The target was a bacterial MarR family transcriptional regulator.

Target sequence: MNSSMALSALFLDIFRANALLVAAGDQLVAPLGLTSARWQVLGTVAMAPAPQPVAHIARDMGLARQSVQRLVNELVEAGLVELRENPHHRRSKLVCLTDQGRQAVASIHKLQRPWVDGLATGLDSEKIAIAAEVLQTLRQRLAQSTDESSD

Starting binder, a nanobody numbered sequentially along its chain: QVQLVESGGGLVQAGGSLRLSCAVSGRIIGIYYEGWFRQAPGKEREFVATIQVSSGSTLYADSVKGRFTISRDTAKNMVFLQMNSLKIEDTALYYCAVQKLEDWFGTPTPDGLTYWGQGTQVTVSS

Computed backbone of the complex, before any changes:
């Protein structure tokens, strides 16, 4: 099997693994009143060195702005983030973690760590690293292609 | 295991330019941020610029927007800070940093793994 055929087969496994990971994440964080999608947005907000508007968060996540806006609105209603005035752009609010949001992030980590440790049992760490390198290369190539097409 | 080596600092006149470089060695897997922070004497370390490696998304402190540009060379695993229109208040020790993600959704961990370089001095004179 040549590299193109092998990569095409890998794409199918990526789609299926993603669906299973999303479902597992939903079950894992359900006791916190969260979903995998809300978790991803919350994590992105938590990692930013300064609060960002929805458009930046969406670009950082590679997701549609409207999808991220909906998730942010849900997080606001849950009290995990809040919107503050953006001094550089009057029409775009900044998404900020609340104290409750920081606590939720810590709780997610406590739930997630043992679950990942269990999945990692018996997996070869070097093979995981190689797979991660392939995926990183693909993400970079796809992101570059999208940018050039947007010209 | 991750090591960061900064270079490119020095003495420059106000209005001038400098380019800082950071060589990142060691294997970093997953989603992570590379960035620059700075610390002036007697002040707290402050954020300057960051780039998310996977997406290329950049973020700048308000004080440097339009004057500084962060970039990286993925093949050489290097990150750069181009500093233009330098001001006296830009004088500081500049640190390269990498924040490695410890869970798959980018959530900060209690351990908060951030790798810091030793810093490179930038001095802007009138």
């Amino acid at each position: 099997m040549n590299s193109s055929m092998a990569l095409s087969a890998l794409f199918l496994d990526i789609f299926r693994a993603n669906a299973l990971l999303v479902a597992a994440g939903d079950q894992l964080v359900a006791p916190l009143g969260l979903t995998s999608a809300r978790w991803q947005v919350l994590g992105t907000v938590a990692m930013a060195p300064a609060p960002q508007p929805v458009a930046h968060i969406a670009r950082d996540m590679g997701l549609a702005r409207q999808s991220v806006q909906r998730l942010v609105n849900e997080l606001v209603e849950a009290g995990l983030v809040e919107l503050r005035e953006n001094p550089h752009h009057r029409r775009s609010k900044l998404v900020c973690l609340t104290d409750q949001g920081r606590q939720a992030v810590a709780s997610i980590h406590k739930l997630q760590r043992p679950w990942v440790d269990g999945l990692a049992t018996g997996l070869d760490s070097e093979k995981i690293a190689i797979a991660a390198e392939v995926l990183q290369t693909l993400r970079q190539r796809l992101a570059q292609s999208t940018d050039e097409s947007s010209d | 295991q991750v090591q960061l080596v900064e270079s490119g600092g020095g003495l420059v006149q106000a209005g001038g330019s400098l380019r800082l470089s950071c060589a990142v060695s060691g294997r970093i897997i997953g989603i992570y941020y590379e960035g620059w922070f700075r610390q002036a004497p007697g002040k707290e370390r402050e954020f300057v610029a960051t780039i998310q490696v996977s997406s290329g998304s950049t973020l700048y402190a308000d004080s440097v927007k339009g004057r500084f540009t962060i970039s990286r060379d993925t093949a050489k695993n290097m990150v750069f800070l181009q500093m233009n229109s330098l001001k006296i208040e830009d004088t500081a020790l500049y640190y390269c940093a990498v924040q490695k993600l410890e869970d798959w959704f980018g959530t900060p961990t209690p351990d908060g793994l951030t790798y810091w370089g030793q810093g490179t001095q930038v001095t802007v004179s009138s």

Every structure and outcome described here was computed, and none was measured in an experiment.

## Round 1

S54A + L59P + F105L was disfavored by the calculation. In the starting binder, Ser54 of CDR2 hydrogen-bonded to the target's Arg139, Leu59 rested against target Pro49 and Gln52, and Phe105 of CDR3 lay against target Trp39 and Gln40. The variant, lacking a hydroxyl and an aromatic ring and carrying a backbone-constraining proline, could not be placed reliably. The starting sequence remained the working design.

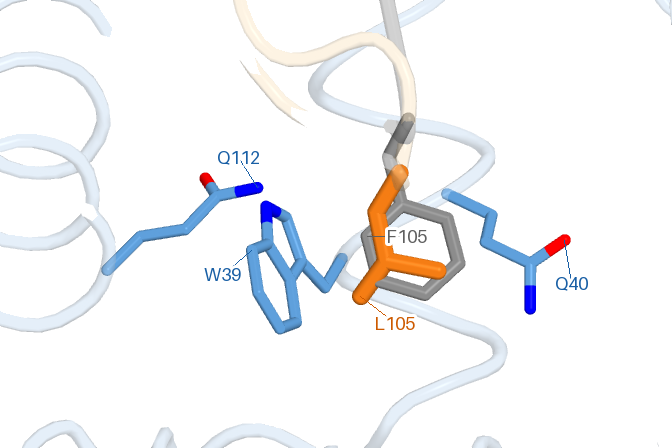
F105L beside target Trp39, Gln40 and Gln112, with the old side chain in gray, the new one in orange and target residues in blue. Each close-up shows one of several predicted models, with close polar atoms joined by dashes; the text goes by what most predictions agree on, which may be fewer bonds.

## Round 2

The calculation favored S54F + D103L, which became the working design. Binder Asp103 had touched only the target's Gln112, whereas leucine also reached His109, Arg113 and Val116, a helical surface whose nonpolar portions plausibly suited it. Binder Phe54 traded serine's hydrogen bond for contact along target Arg139. Either mutation could have supplied the gain, which came despite the loss of salt bridges from binder Arg27 to target Glu126 and Glu133.

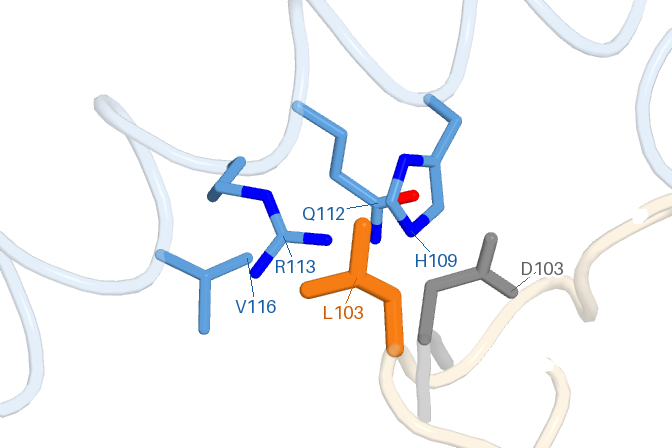
D103L among target His109, Gln112, Arg113 and Val116.

## Round 3

Y32T + E102L was disfavored and set aside. In CDR1, threonine kept the contact that Tyr32 had made with target Met47. In CDR3, leucine could replace neither Glu102's salt bridge to target Arg113 nor its hydrogen bond to target His109, and the binder shifted. The missing carboxylate was the likelier cause.

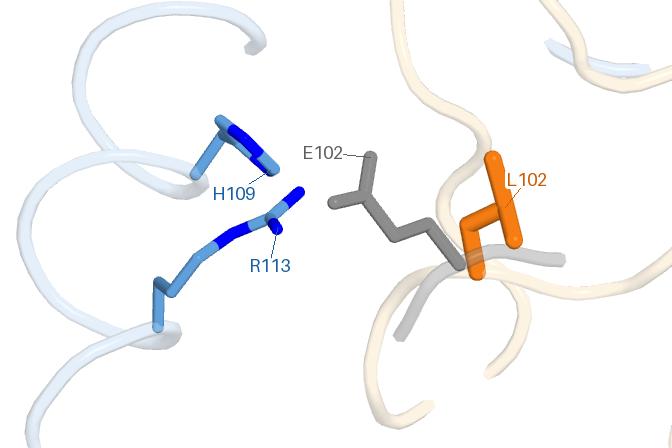
E102L with target His109 and Arg113.

## Round 4

The calculation was essentially indifferent to Q52N + V53W + F54Q, so the working design stood. Binder Asn52 hydrogen-bonded to target Asp60, which glutamine had simply touched. Binder Val53 had grazed target Arg139, and tryptophan only grazed Gln136. Binder Gln54 replaced the ring's contact with Arg139 by a hydrogen bond, suggesting that this arginine accepted polar and aromatic partners alike.

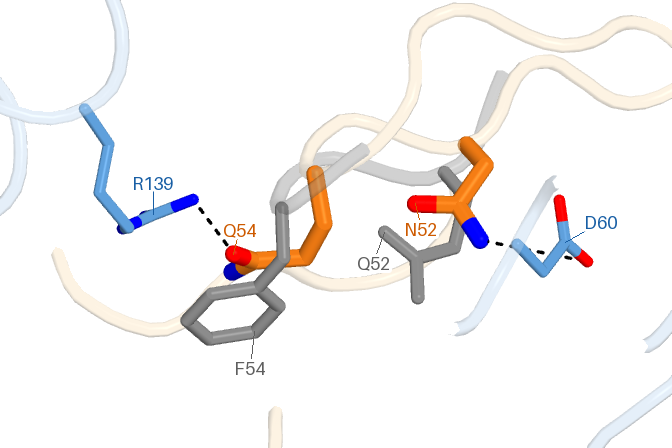
F54Q and Q52N with target Asp60 and Arg139.

## Round 5

W104F + F105Y + G106S was strongly favored, and all three mutations entered the working design. Binder Trp104 had contacted target Leu21, Gln112 and Trp115. The smaller phenylalanine exchanged Leu21 for Trp39 and made a backbone hydrogen bond to Gln112.

Binder Tyr105 kept its predecessor's contacts with target Trp39 and Gln40, extended to Gly43 and Met47, and added a backbone hydrogen bond to Trp39. Binder Gly106 had only brushed Met47, whereas serine lay against target His109 and hydrogen-bonded to it. The loop appeared to seat more closely, with polar bonds supporting the aromatic contacts, although no single mutation could be credited.

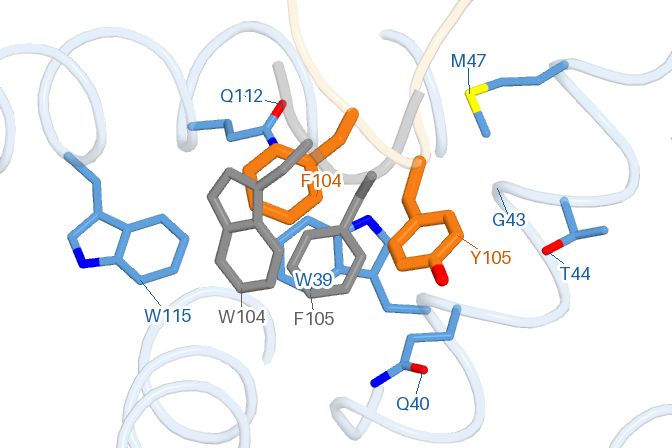
F105Y and W104F among target Trp39, Gln40, Gly43, Met47, Gln112 and Trp115.

## Round 6

The calculation strongly disfavored Y33D + L59D, and it was dropped. Binder Tyr33 had covered target Ala48 and Pro49, while Leu59 met target Pro49, Gln52 and His56. With both replaced by aspartate, no dependable arrangement emerged. Short, charged side chains were probably poor partners for the nonpolar patch around Pro49.

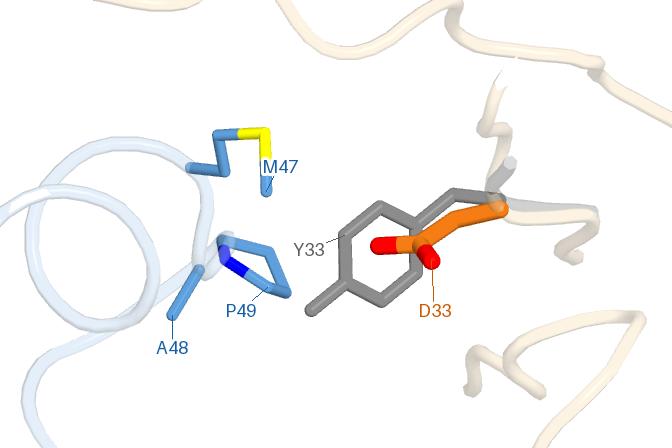
Y33D near target Met47, Ala48 and Pro49, with the variant laid onto the earlier design's pose.

## Round 7

T58N + L103S was also strongly disfavored and was not kept. Binder residue 58 skimmed target His56 as either threonine or asparagine. Serine at binder position 103, however, retained only target Gln112 from leucine's broad footprint, and the backbone hydrogen bond from binder Tyr105 to target Trp39 disappeared. Leucine had apparently helped to seat the neighboring part of the loop.

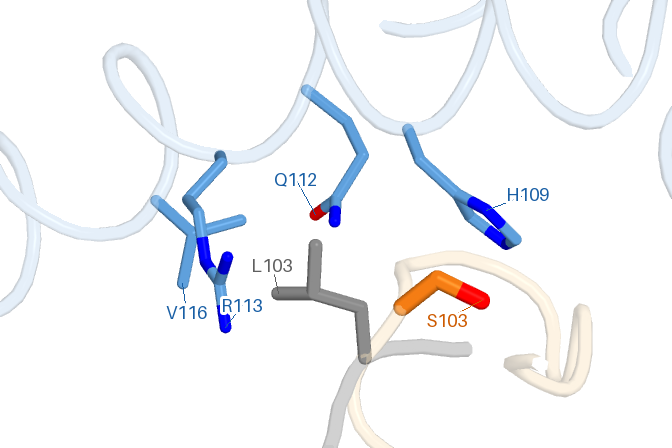
L103S with target His109, Gln112, Arg113 and Val116.

## Round 8

Y32W + Y105N was heavily disfavored, leaving the working design unchanged. Binder Tyr105 had stretched from target Trp39 to Met47, but asparagine lost that surface and merely brushed target Val105. Binder residue 32 moved from target Met47 to Asp60 as the whole nanobody shifted. Removing the ring at 105 was a plausible cause, though the bulkier Trp32 may have contributed.

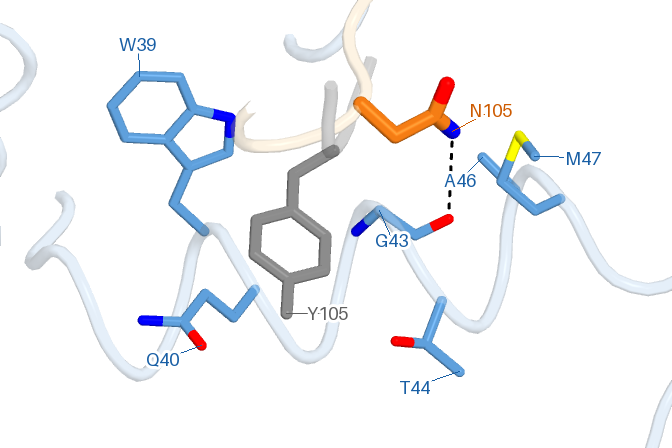
Y105N near target Trp39, Gln40, Gly43 and Met47.

## Round 9

The calculation strongly disfavored L59M + L103V, which was discarded. Binder Met59 preserved leucine's contacts with target Pro49, Gln52 and His56. Binder Val103, like serine before it, reached only target Gln112, and the backbone bond from binder Tyr105 to target Trp39 was again lost. Hydrophobicity alone seemed insufficient at 103, since valine is shorter than leucine and branches closer to the backbone.

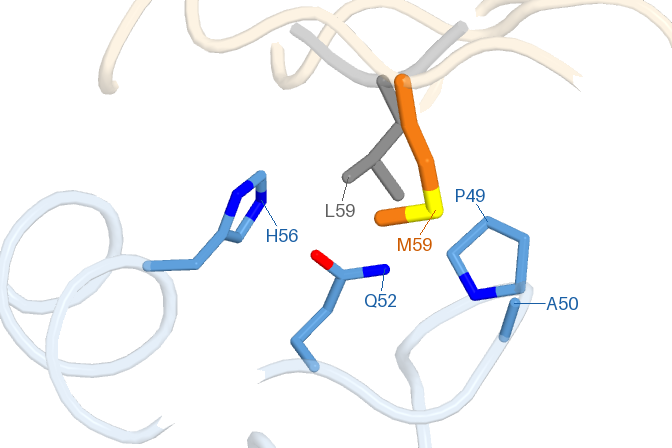
L59M with target Pro49, Ala50, Gln52 and His56.

## Round 10

T58L + P108I was neither favored nor disfavored, and was not adopted. Binder residue 58 stayed at the fringe of target His56. Binder Pro108 had scarcely met target Ala46, and isoleucine settled against His109 instead. The extra nonpolar bulk at these peripheral positions brought no evident benefit.

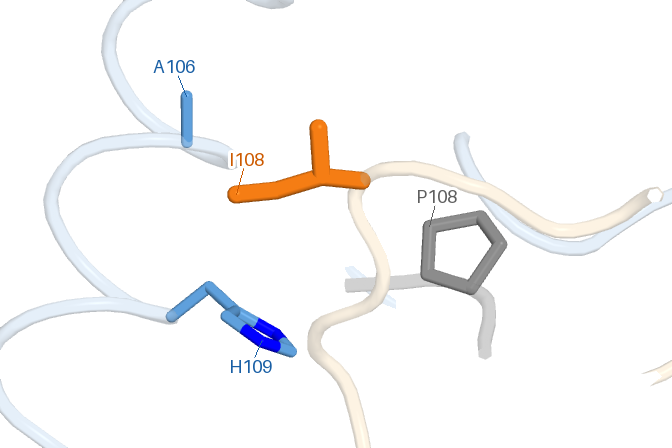
P108I near target Ala106 and His109, with the old binder laid onto the new pose.

## Round 11

Y33F + Y105D was strongly disfavored and went no further. Binder Asp105 gave up tyrosine's whole aromatic footprint for a backbone hydrogen bond to target His109. Binder residue 33 left target Ala48 and Pro49 and only grazed Met47. The nanobody shifted, breaking the salt bridge from its Glu102 to target Arg113. Together with round 8, this suggested that small polar residues could not stand in for a ring at 105.

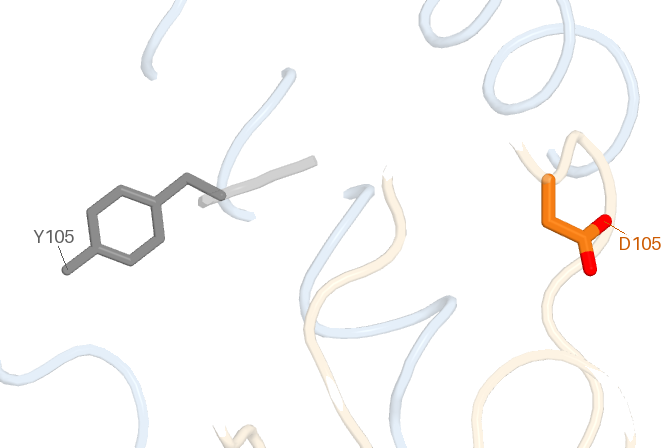
Y105D, with the old binder laid onto the new pose and no target residue close enough to be drawn.

## Round 12

The calculation disfavored Y33F + T107I + P108I, so the working design was retained. Binder Phe33 again left target Ala48 and Pro49 for a glancing contact with Met47. Binder residue 107 moved from target Val105 and Ala106 to Met47, while Ile108 met target Ala106 and His109, and binder Tyr105 lost its backbone bond to target Trp39. Since P108I had been tolerated in round 10, suspicion fell on the other mutations or on the pairing of adjacent isoleucines.

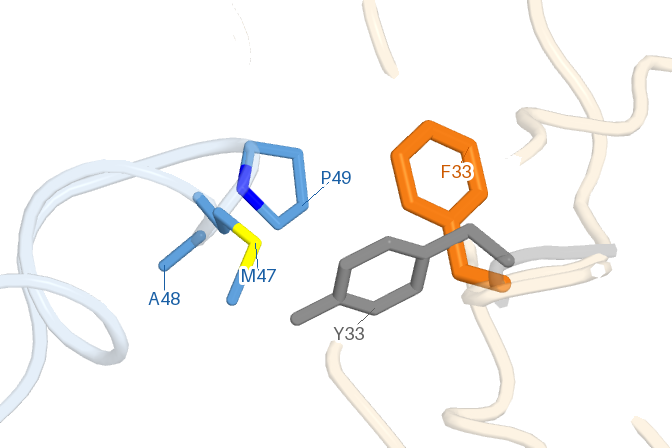
Y33F with target Met47, Ala48 and Pro49.

## Round 13

L103H + F104S was strongly disfavored and left behind. Binder Leu103 and Phe104 had together covered the target from His109 to Val116, along with Trp39. Neither histidine nor serine held any lasting contact. Making both residues polar appeared to remove the hydrophobic center of the interface.

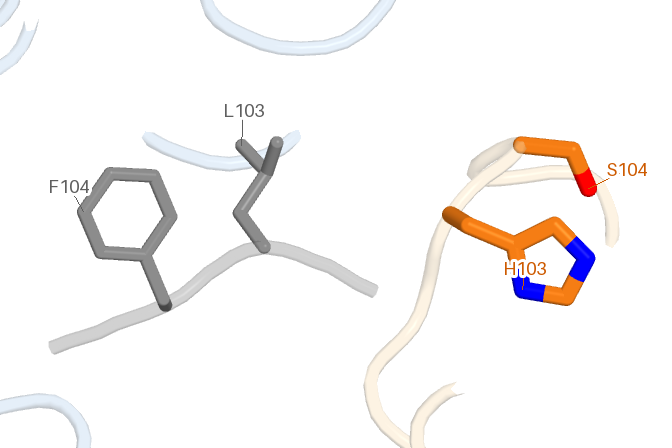
F104S and L103H, with the old binder laid onto the new pose and no target residue close enough to be drawn.

## Round 14

The calculation came out strongly against L103I + F104Y, and the working design stayed. Binder Ile103 left leucine's site for target Gly43, making a backbone hydrogen bond to Gln112. Binder Tyr104 kept target Trp39 and hydrogen-bonded to Gln40, but lost Gln112 and Trp115 as the pose changed. Although chemically conservative, the altered branching or the added hydroxyl may have been enough to unseat a closely fitted loop.

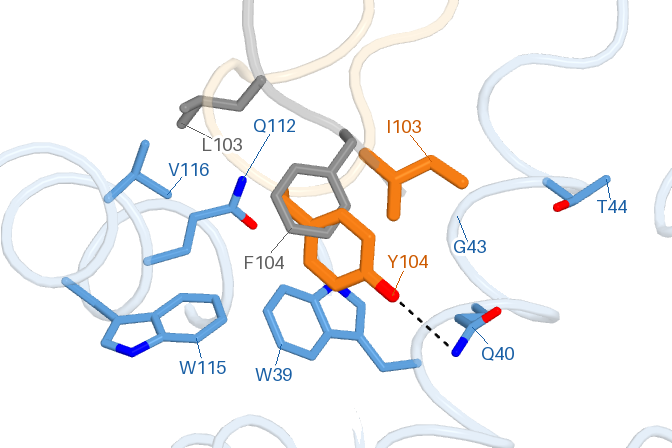
F104Y and L103I among target Trp39, Gln40, Gly43, Gln112, Trp115 and Val116.

## Round 15

Y33G + E102Q was disfavored by a wide margin and rejected. Glycine removed the binder ring that had lain against target Ala48 and Pro49, and glutamine removed the charge that had paired with target Arg113. The modelled complex was too uncertain to interpret. Both losses echoed earlier setbacks, but their effects could not be separated.

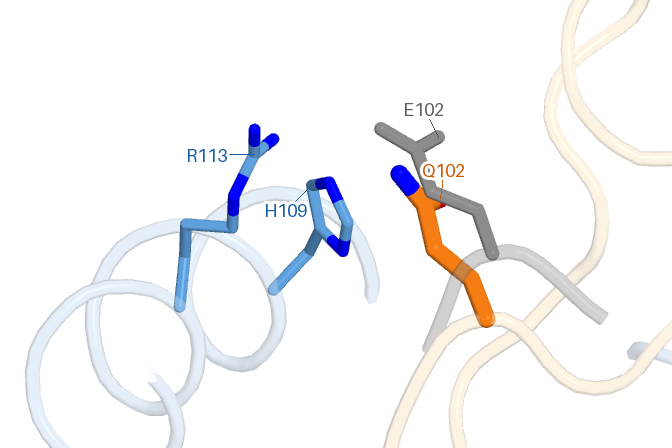
E102Q with target His109 and Arg113.

## Round 16

Y33F + P110E was favored by the calculation and became the working design. Binder Phe33 kept tyrosine's contact with target Pro49, though not Ala48, and the framework's Phe47 came against target Pro49 and Ala50. Binder Pro110 had had no regular partner, whereas glutamate just reached target Arg113. Charge attraction may have helped, but so faint a contact did not clearly explain the gain. Y33F had also appeared in two disfavored variants, so its own effect remained unresolved.

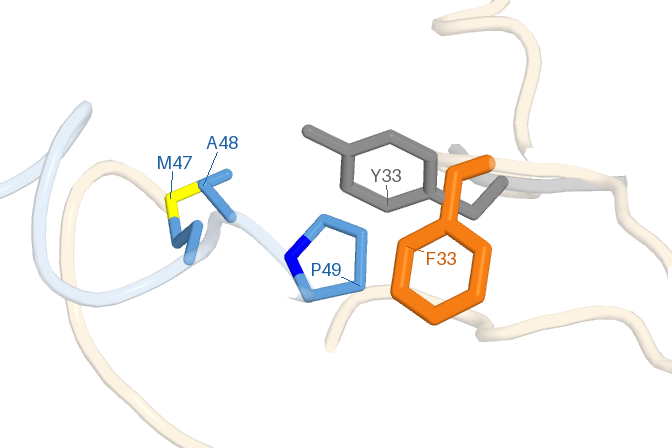
Y33F beside target Met47, Ala48 and Pro49.

## Round 17

The calculation strongly disfavored S55Y + S57A + L103I, and it was not carried forward. Binder Ser55 and Ser57 had both hydrogen-bonded to target Asp60. Tyrosine moved to target Met61 and Gly62, alanine met Arg59, and binder Gln52 lost its own bond to Asp60. Binder Ile103 made no persistent contact where leucine had spanned the target helix. Either disruption could have accounted for the decline.

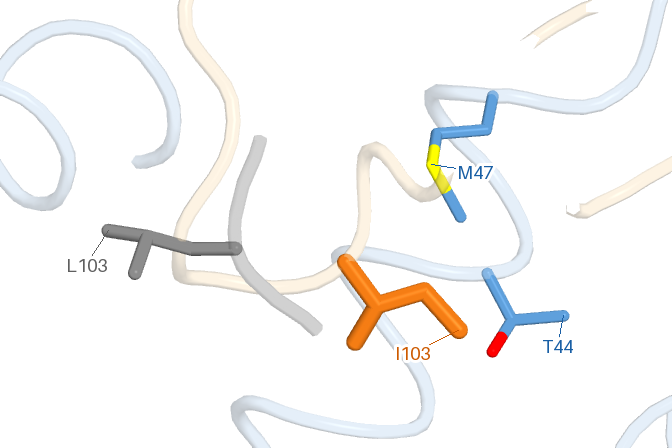
L103I near target Thr44 and Met47, with the old binder laid onto the new pose.

## The resulting design

The best design overall was that of round 16, carrying Y33F + S54F + D103L + W104F + F105Y + G106S + P110E. It was strongly favored over the start, and its interface was predicted with confidence.

Final sequence: QVQLVESGGGLVQAGGSLRLSCAVSGRIIGIYFEGWFRQAPGKEREFVATIQVFSGSTLYADSVKGRFTISRDTAKNMVFLQMNSLKIEDTALYYCAVQKLELFYSTPTEDGLTYWGQGTQVTVSS

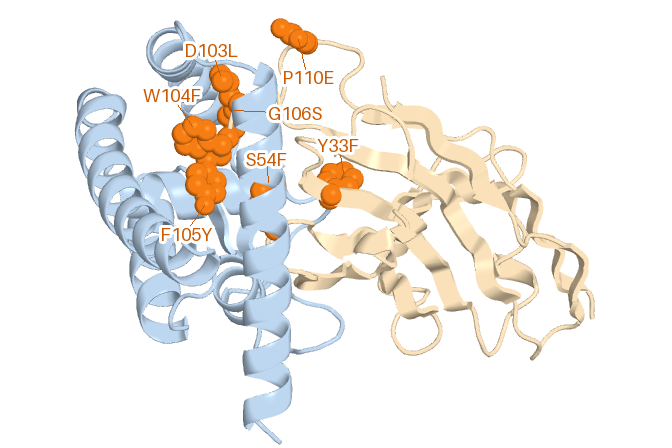
The whole final complex, with the target in pale blue, the binder in pale orange and side chains that differ from the start as orange spheres.

The predictions favored a closely fitted CDR3 above all. Its Leu103 spanned target His109, Gln112, Arg113 and Val116, and every variant replacing that leucine was strongly disfavored, though always alongside other mutations. The preferred neighbors were Phe104 against target Trp39 and Trp115, Tyr105 along target Trp39, Gln40 and Gly43, Ser106 bonded to target His109, and an acidic residue 102 paired with target Arg113.

Elsewhere, the calculation favored an aromatic binder residue 33 and a nonpolar residue 59 around target Pro49, with the small hydroxyl-bearing Ser55 and Ser57 at target Asp60. Binder positions 54, 58 and 108 appeared more permissive. The changes to avoid, on these predictions, were charge or lost bulk near target Pro49, removal of the binder's carboxylate at 102, small polar residues at 103 to 105, and even valine or isoleucine in place of Leu103.